# Minibinder variants against ribonuclease P protein component 1

Our target is ribonuclease P protein component 1, from an unclassified Cenarchaeum.

Target sequence: MMLIGAHAEVTDATNPYAIGLSGTISLETKNMLAINTERGVRMLPKLHCTWSINGVKVEGSTIHGHPYQRLTWK

Starting binder sequence: RSKQLHADAFIAIAEVIGAEPSLFEDEEDQRKVFRFFTRLIAGFSRGTRRALQRLLRRILSLIRSGRMNPRRARELIRQMRAVFAAA

In silico complex, binder last:
């Protein structure tokens, strides 16, 4: 599943300041997502967050790793 | 103004990298980060872009060598802020 361009929201996180951040994913690295929020771009660790991606709840652990490792996913 | 939003984003992301350098040790990710930062500053002058890219390369080099620490991160980010302020 290609994450860049998807809408993401942080629904739970160990860092409480991250909860509720939302926006379009603009960059993905092995460990991080960059989200275009109304306050600007924020870069957040995948593993420390529970996400809503295009309305689907996703644990950060399930999207960890390089994007090309997930290109065959649906 | 969009330049200010891009400068703010550049600084915010640099602060994340400085705070958790172990999350950015992967060489492929460092290339992605460098390209992403380069796009953020595309609207700035050539001299400004070169100065910011040099500072970013320095951050990434310190991470690769295991020599990044909070003091070095704060200093390099302070220099980035100064570059944006002079632009």
């Amino acid at each position: 599943m290609m994450l860049i361009g998807a809408h993401a929201e942080v629904t739970d996180a160990t860092n409480p300041y991250a909860i509720g951040l939302s926006g379009t994913i603009s960059l993905e690295t092995k460990n991080m997502l960059a989200i275009n929020t109304e306050r600007g771009v924020r870069m957040l660790p995948k593993l420390h967050c529970t996400w809503s991606i295009n309305g689907v709840k996703v644990e950060g652990s399930t999207i960890h790793g390089h994007p090309y490792q997930r290109l065959t996913w649906k | 103004r969009s330049k200010q939003l891009h400068a703010d984003a550049f600084i915010a992301i640099a602060e994340v990298i400085g705070a958790e350098p172990s999350l950015f040790e992967d060489e492929e990710d460092q290339r992605k980060v460098f390209r992403f930062f380069t796009r953020l500053i595309a609207g700035f002058s050539r001299g400004t872009r070169r100065a910011l890219q040099r500072l970013l390369r320095r951050i990434l080099s310190l991470i690769r060598s295991g020599r990044m620490n909070p003091r070095r991160a704060r200093e390099l980010i302070r220099q980035m802020r100064a570059v944006f302020a002079a632009a």

Every structure and every change in binding here is a computational prediction, not a measurement.

## I13A+F24Y

We begin with I13A+F24Y. In the starting design, our first parent, binder Ile13 in helix 1 rests against the target's Val41 and Met43, while Phe24 in helix 2 lies on its Met32 and Met43.

When the pair is modeled, the complex is destabilized, and we keep the parent. The variant has no reliable placement on the target. Alanine may give up nonpolar contact, and tyrosine's hydroxyl may suit the methionines poorly, but we cannot separate the two.

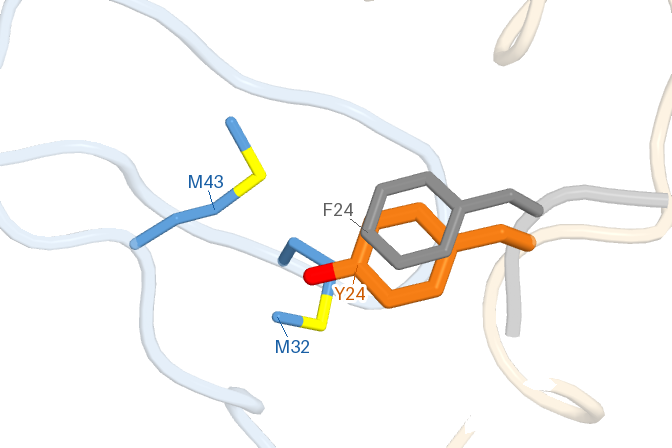
Binder edit F24Y beside target Met32 and Met43, with the old side chain gray, the new one orange and the target's residues blue. In every panel, a dashed line is a polar contact in that particular model; the discussion ignores those that don't recur across predictions.

## F24V+F36R

Let's talk about F24V+F36R. It replaces that same binder Phe24, along with Phe36 in helix 3, which touches target Ser26, Leu27 and Val41.

It hurts predicted binding, so the parent stays. No convincing arrangement emerges. Arginine would bring a charge to a largely nonpolar patch, and valine may not reach the methionines; either could be responsible.

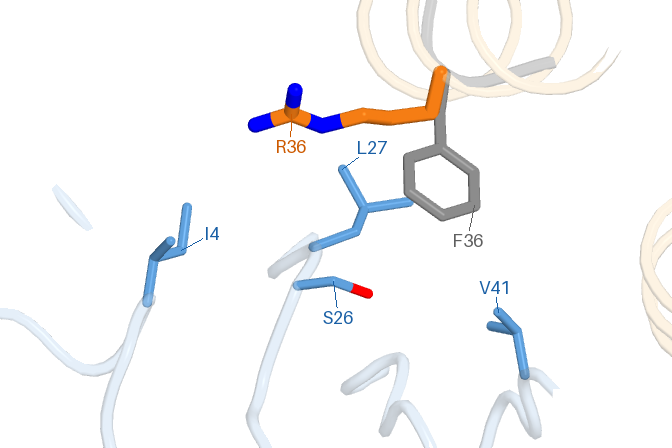
Binder edit F36R, laid onto the parent's pose, near target Ser26, Leu27 and Val41.

## D29F+F36P

D29F+F36P changes binder Phe36 and, earlier in helix 3, Asp29, which contacts target Thr29 and Lys30 and hydrogen-bonds to that lysine's backbone.

Under these edits, predicted affinity goes down, and neither is kept. The binder's position is uncertain, but phenylalanine's side chain cannot make that hydrogen bond, and proline tends to disrupt helices, so both are suspects.

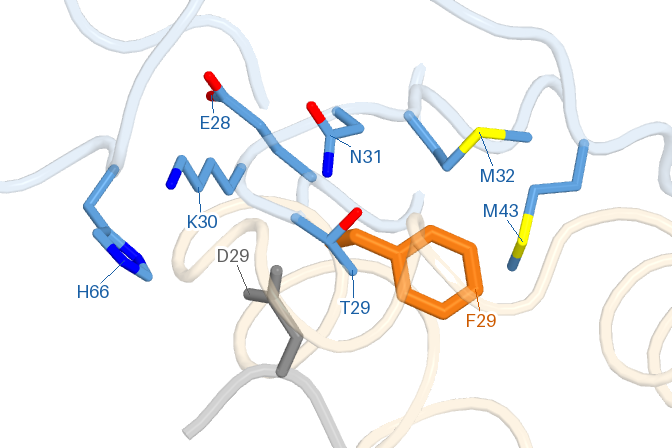
Binder edit D29F, superimposed on the parent's pose, among target residues including Thr29, Lys30 and His66.

## I13V

I13V trims one carbon from binder Ile13, which sits against target Val41 and Met43.

The modeled complex is essentially unaffected, and the parent stays. Valine still touches target Met43 but loses Val41, and binder Leu23 loses touch with target Met32. Apparently this much trimming is tolerable.

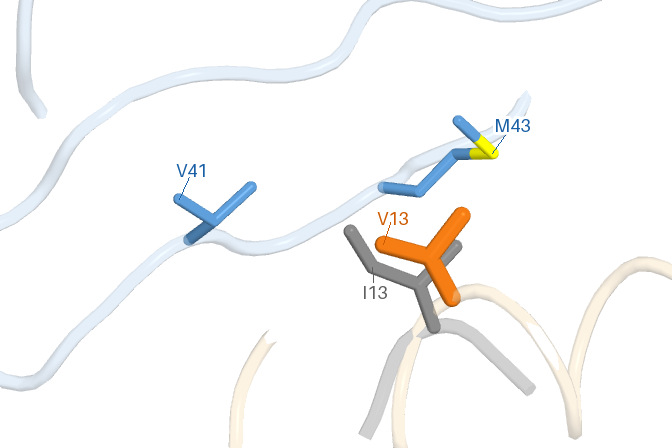
Binder edit I13V beside target Val41 and Met43.

## F36W

Now consider F36W, which enlarges the binder ring lying on target Ser26, Leu27 and Val41.

It leaves predicted binding about the same, so we retain phenylalanine. Tryptophan keeps target Leu27 and Val41 and trades Ser26 for Ala34. The patch seems to accommodate extra bulk without rewarding it.

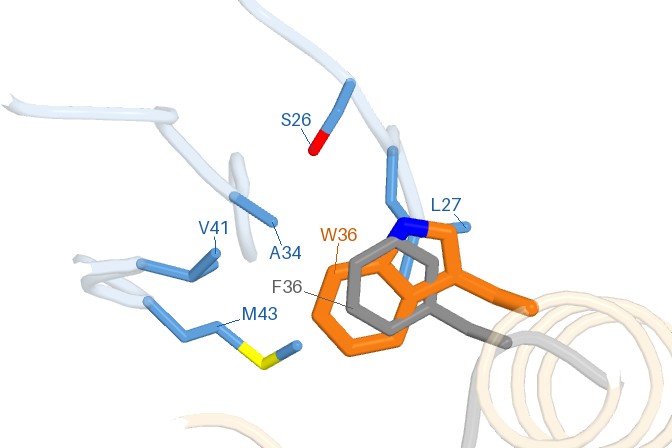
Binder edit F36W with target Ser26, Leu27, Ala34, Val41 and Met43.

## R1M

R1M replaces the binder's first residue, a loop arginine with no consistent target contact.

Under R1M, predicted affinity goes up, and this variant becomes the parent. Methionine makes no lasting contact either, although binder Leu5 now meets target Gly40. The effect may be indirect; the contacts don't clearly explain it.

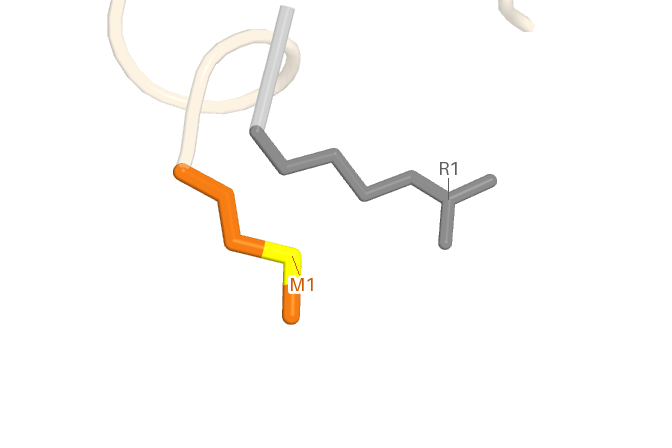
Binder edit R1M, with no target residue near enough to draw.

## E28W+D29Y

E28W+D29Y puts two aromatics into helix 3. Binder Glu28 only grazes target His66 and Tyr68. Binder Asp29, in this parent, touches target Thr29 and hydrogen-bonds to His66 and the Lys30 backbone.

When these edits are modeled, the complex is strongly destabilized, and both are dropped. There is no trustworthy bound structure. Lost hydrogen bonds, added bulk or both could account for that.

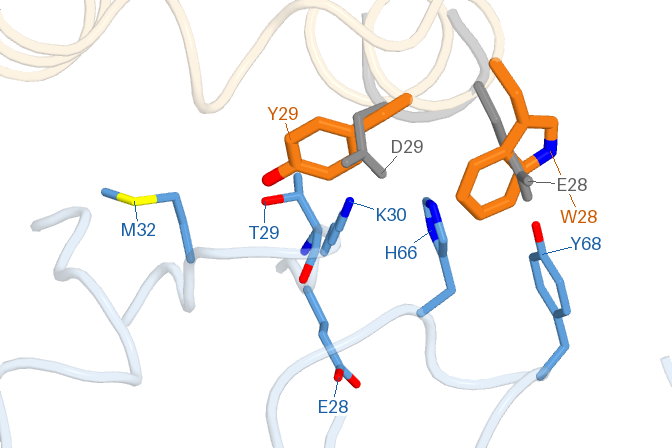
Binder edits E28W+D29Y, laid onto the parent's pose, near target Thr29, Lys30, His66 and Tyr68.

## D29Y

Let's take D29Y alone, removing the binder aspartate that bonds to target Lys30 and His66.

It badly hurts predicted binding, and the parent stays. Again the binder finds no dependable position, so this edit is damaging even without E28W. A compact carboxylate probably fits against this target loop in a way a bulky ring cannot.

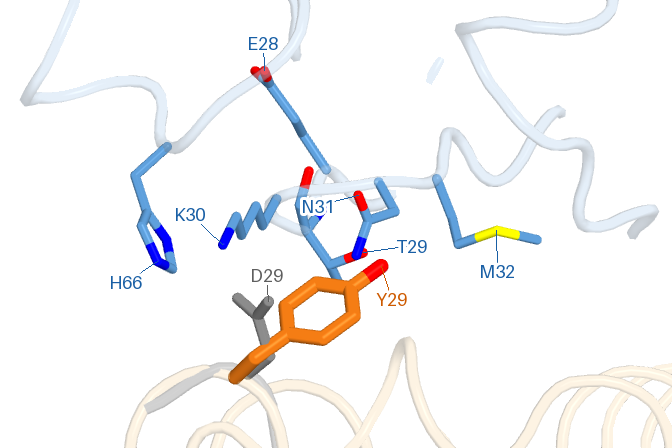
Binder edit D29Y, superimposed on the parent's pose, near target Thr29, Lys30 and His66.

## D26G+F36V

In D26G+F36V, the binder gives up loop residue Asp26, which touches and hydrogen-bonds to target His66, and the Phe36 ring over target Ser26, Leu27 and Val41.

Under this pair, expected affinity falls sharply, and we keep the parent. The new contacts cannot be assigned with confidence. Glycine removes a polar side chain and may loosen the loop, while valine is short and less comfortable in helices. We can't tell which matters more.

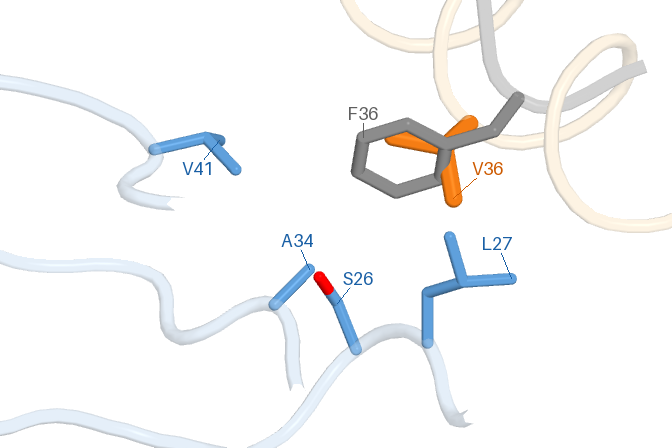
Binder edit F36V with target Ser26, Leu27, Ala34 and Val41.

## A12Q+F24M

A12Q+F24M changes binder Ala12, in helix 1 without a regular target partner, and Phe24, on target Met32 and Met43.

When the pair is modeled, the complex is greatly stabilized, and this becomes the parent. Binder Gln12 lies against target Arg42 and Met43 and hydrogen-bonds to the Met43 backbone, while binder Met24 keeps only target Met32.

Elsewhere, binder Val16 gains target Pro45, binder Ile17 gains target Met32, and binder Glu20 hydrogen-bonds to target His48. The binder's Leu5, Ile13 and Phe36 lose the target's Gly40, Val41 and Ser26, respectively. Glutamine may anchor helix 1 to the target strand while flexible methionine lets the binder settle differently, but the credit belongs to the pair.

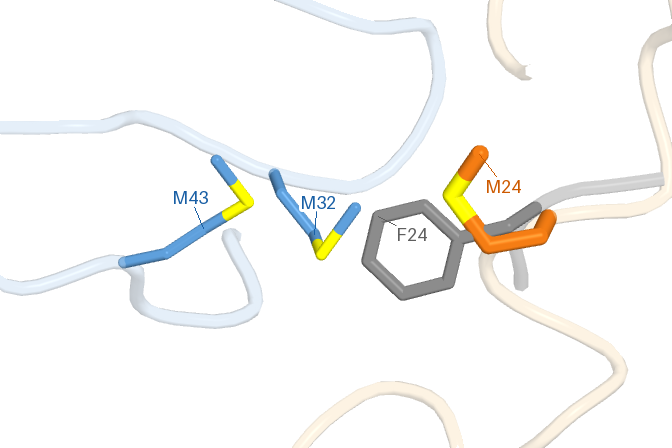
Binder edit F24M beside target Met32 and Met43.

## F36L

Let's turn to F36L. Binder Phe36 now covers target Leu27, Ala34 and Val41.

The edit helps predicted binding and is carried forward. Leucine touches only target Leu27, and binder Lys32 stops packing against that residue, so the contacts don't explain the gain. Perhaps leucine, nonpolar and well suited to helices, simply fits with less strain.

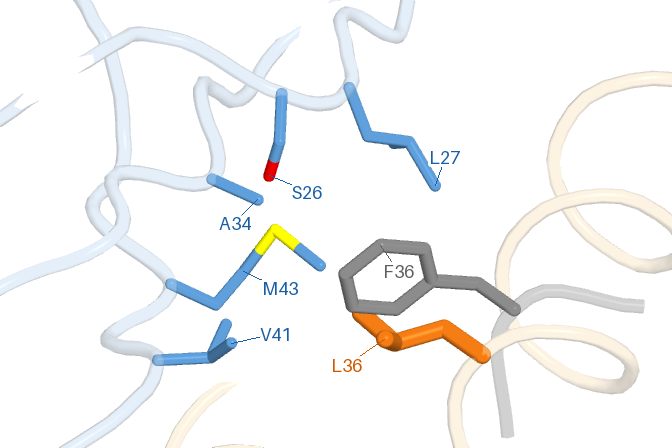
Binder edit F36L among target residues including Leu27, Ala34 and Val41.

## L23W

L23W enlarges binder Leu23 in helix 2, which nestles against target Asn31, Met32 and Pro45 and makes a backbone hydrogen bond to Asn31.

Under L23W, predicted affinity drops steeply, so leucine stays. Tryptophan touches the same residues plus target His48, but the hydrogen bond disappears. The binder's Gln12, Val16 and Ile17 also lose their packing against the target's Met43, Pro45 and Met32, respectively. The large ring probably wedges helix 1 away.

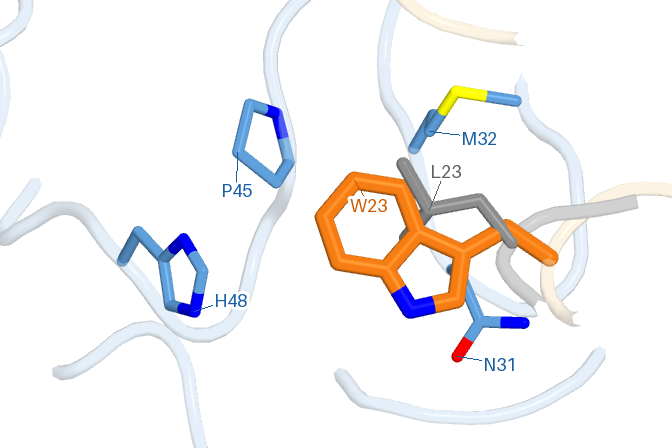
Binder edit L23W with target Asn31, Met32, Pro45 and His48.

## Q12N

Q12N shortens binder Gln12, which touches target Arg42 and Met43 and bonds to the latter's backbone.

The modeled complex is destabilized, and we keep glutamine. Asparagine contacts only target Arg42, and new contacts from binder Val33 and Leu36 to target Met43 don't compensate. The amide is the same, so reach is the likely issue: one carbon shorter, it misses the backbone.

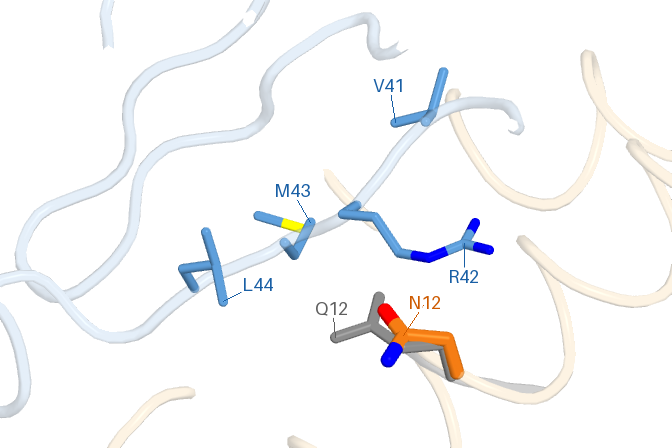
Binder edit Q12N along target Val41, Arg42, Met43 and Leu44.

## L5E

Let's look at L5E. Binder Leu5, in helix 1, leans on target Arg39.

Predicted binding hardly changes, and the parent stays. Glutamate touches that arginine without forming a salt bridge. Binder Leu40 gains target Val41, while binder Asp26 loses its hydrogen bond to target His66. These shifts may cancel, and a nearby opposite charge evidently guarantees no benefit.

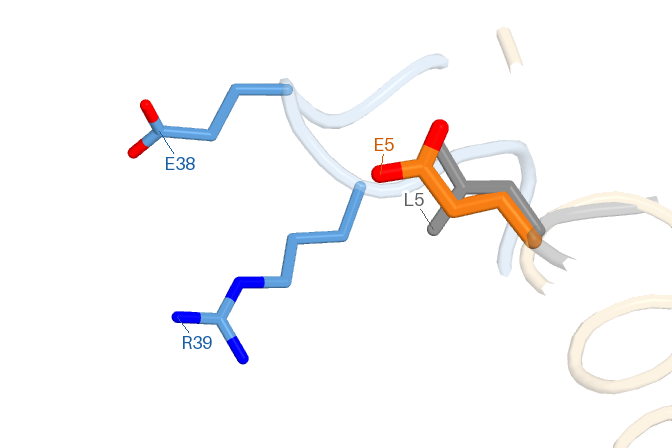
Binder edit L5E beside target Glu38 and Arg39.

## Q12R+S22Y

Q12R+S22Y replaces binder Gln12, the partner of target Arg42 and Met43, and binder Ser22 in helix 2, which just brushes target Asn31.

Under these edits, computed affinity goes far down, and neither is kept. Binder Arg12 loses target Met43 and sits against target Arg42, positive beside positive, while binder Tyr22 only skims target Asn31 and His48. Binder Lys32 and Val33 gain target Leu27 and Met43, respectively. Repulsion and the missing hydrogen bond are plausible causes, though tyrosine may contribute.

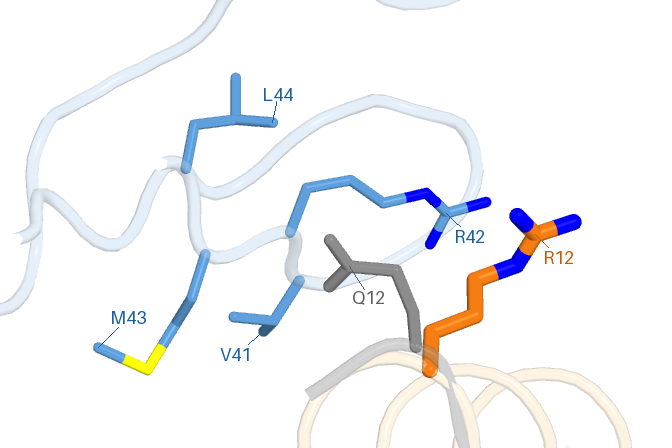
Binder edit Q12R along target Val41, Arg42, Met43 and Leu44.

## V16W

V16W enlarges binder Val16, which rests on target Pro45 from helix 1.

When it is modeled, the complex is severely destabilized, so valine stays. Tryptophan reaches target Met32, Pro45 and His48, but binder Gln12 and Ile17 stop packing against target Met43 and Met32, respectively. Binder Val33 picks up target Met43, and the hydrogen bond to target His66 passes from binder Asp26 to Asp29. As with L23W, bulk seems to displace well-fitted neighbors.

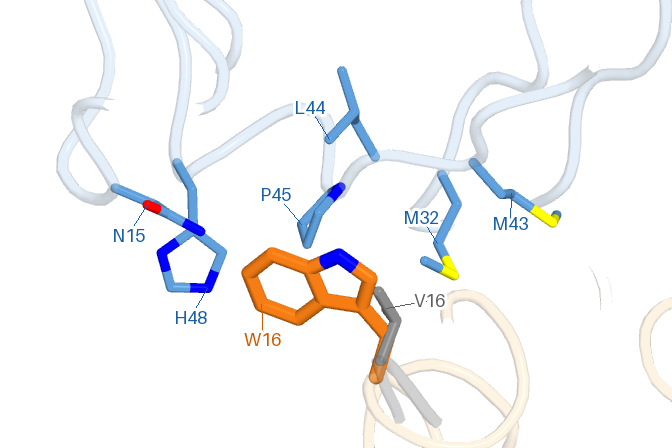
Binder edit V16W among target residues including Met32, Pro45 and His48.

## R1M+A12Q+F24M+F36L

The best design overall carries R1M+A12Q+F24M+F36L. Its interface is confidently modeled, and it is predicted to bind far better than the start.

Final binder sequence: MSKQLHADAFIQIAEVIGAEPSLMEDEEDQRKVFRLFTRLIAGFSRGTRRALQRLLRRILSLIRSGRMNPRRARELIRQMRAVFAAA

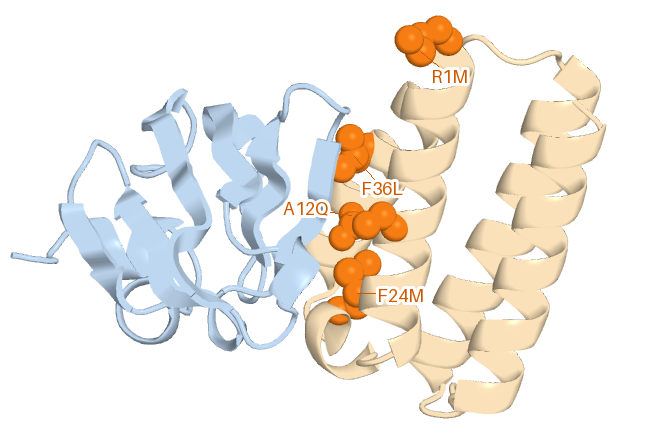
The whole final complex, target pale blue and binder pale orange, with side chains that differ from the start as orange spheres.

So what does this target want? The predictions favor moderately sized nonpolar side chains across its strands. Binder Ala9 meets target Val41, isoleucine or valine at binder position 13 meets target Met43, and binder Val16, Ile17 and Leu23 cover target Pro45 and Met32. At binder position 36, leucine against target Leu27 is preferred to either aromatic tried. Methionine is favored at position 1, for unclear reasons, and at 24, though only in a paired edit.

They also favor polar groups that reach the target's backbone: binder Gln12 to target Met43, and binder Asp29 to target Lys30. Further support, not tested individually, comes from the binder's Glu20, Asp26 and Lys32, hydrogen-bonded respectively to the target's His48, His66 and Glu28 backbone, and from a salt bridge between binder Glu25 and target Lys30.

In the binder, the predictions argue against tryptophan at 16 or 23, tyrosine at 29 and a shorter amide at 12. Less certainly, because the edits come in pairs, they disfavor positive charge at 12 and arginine, proline or valine at 36.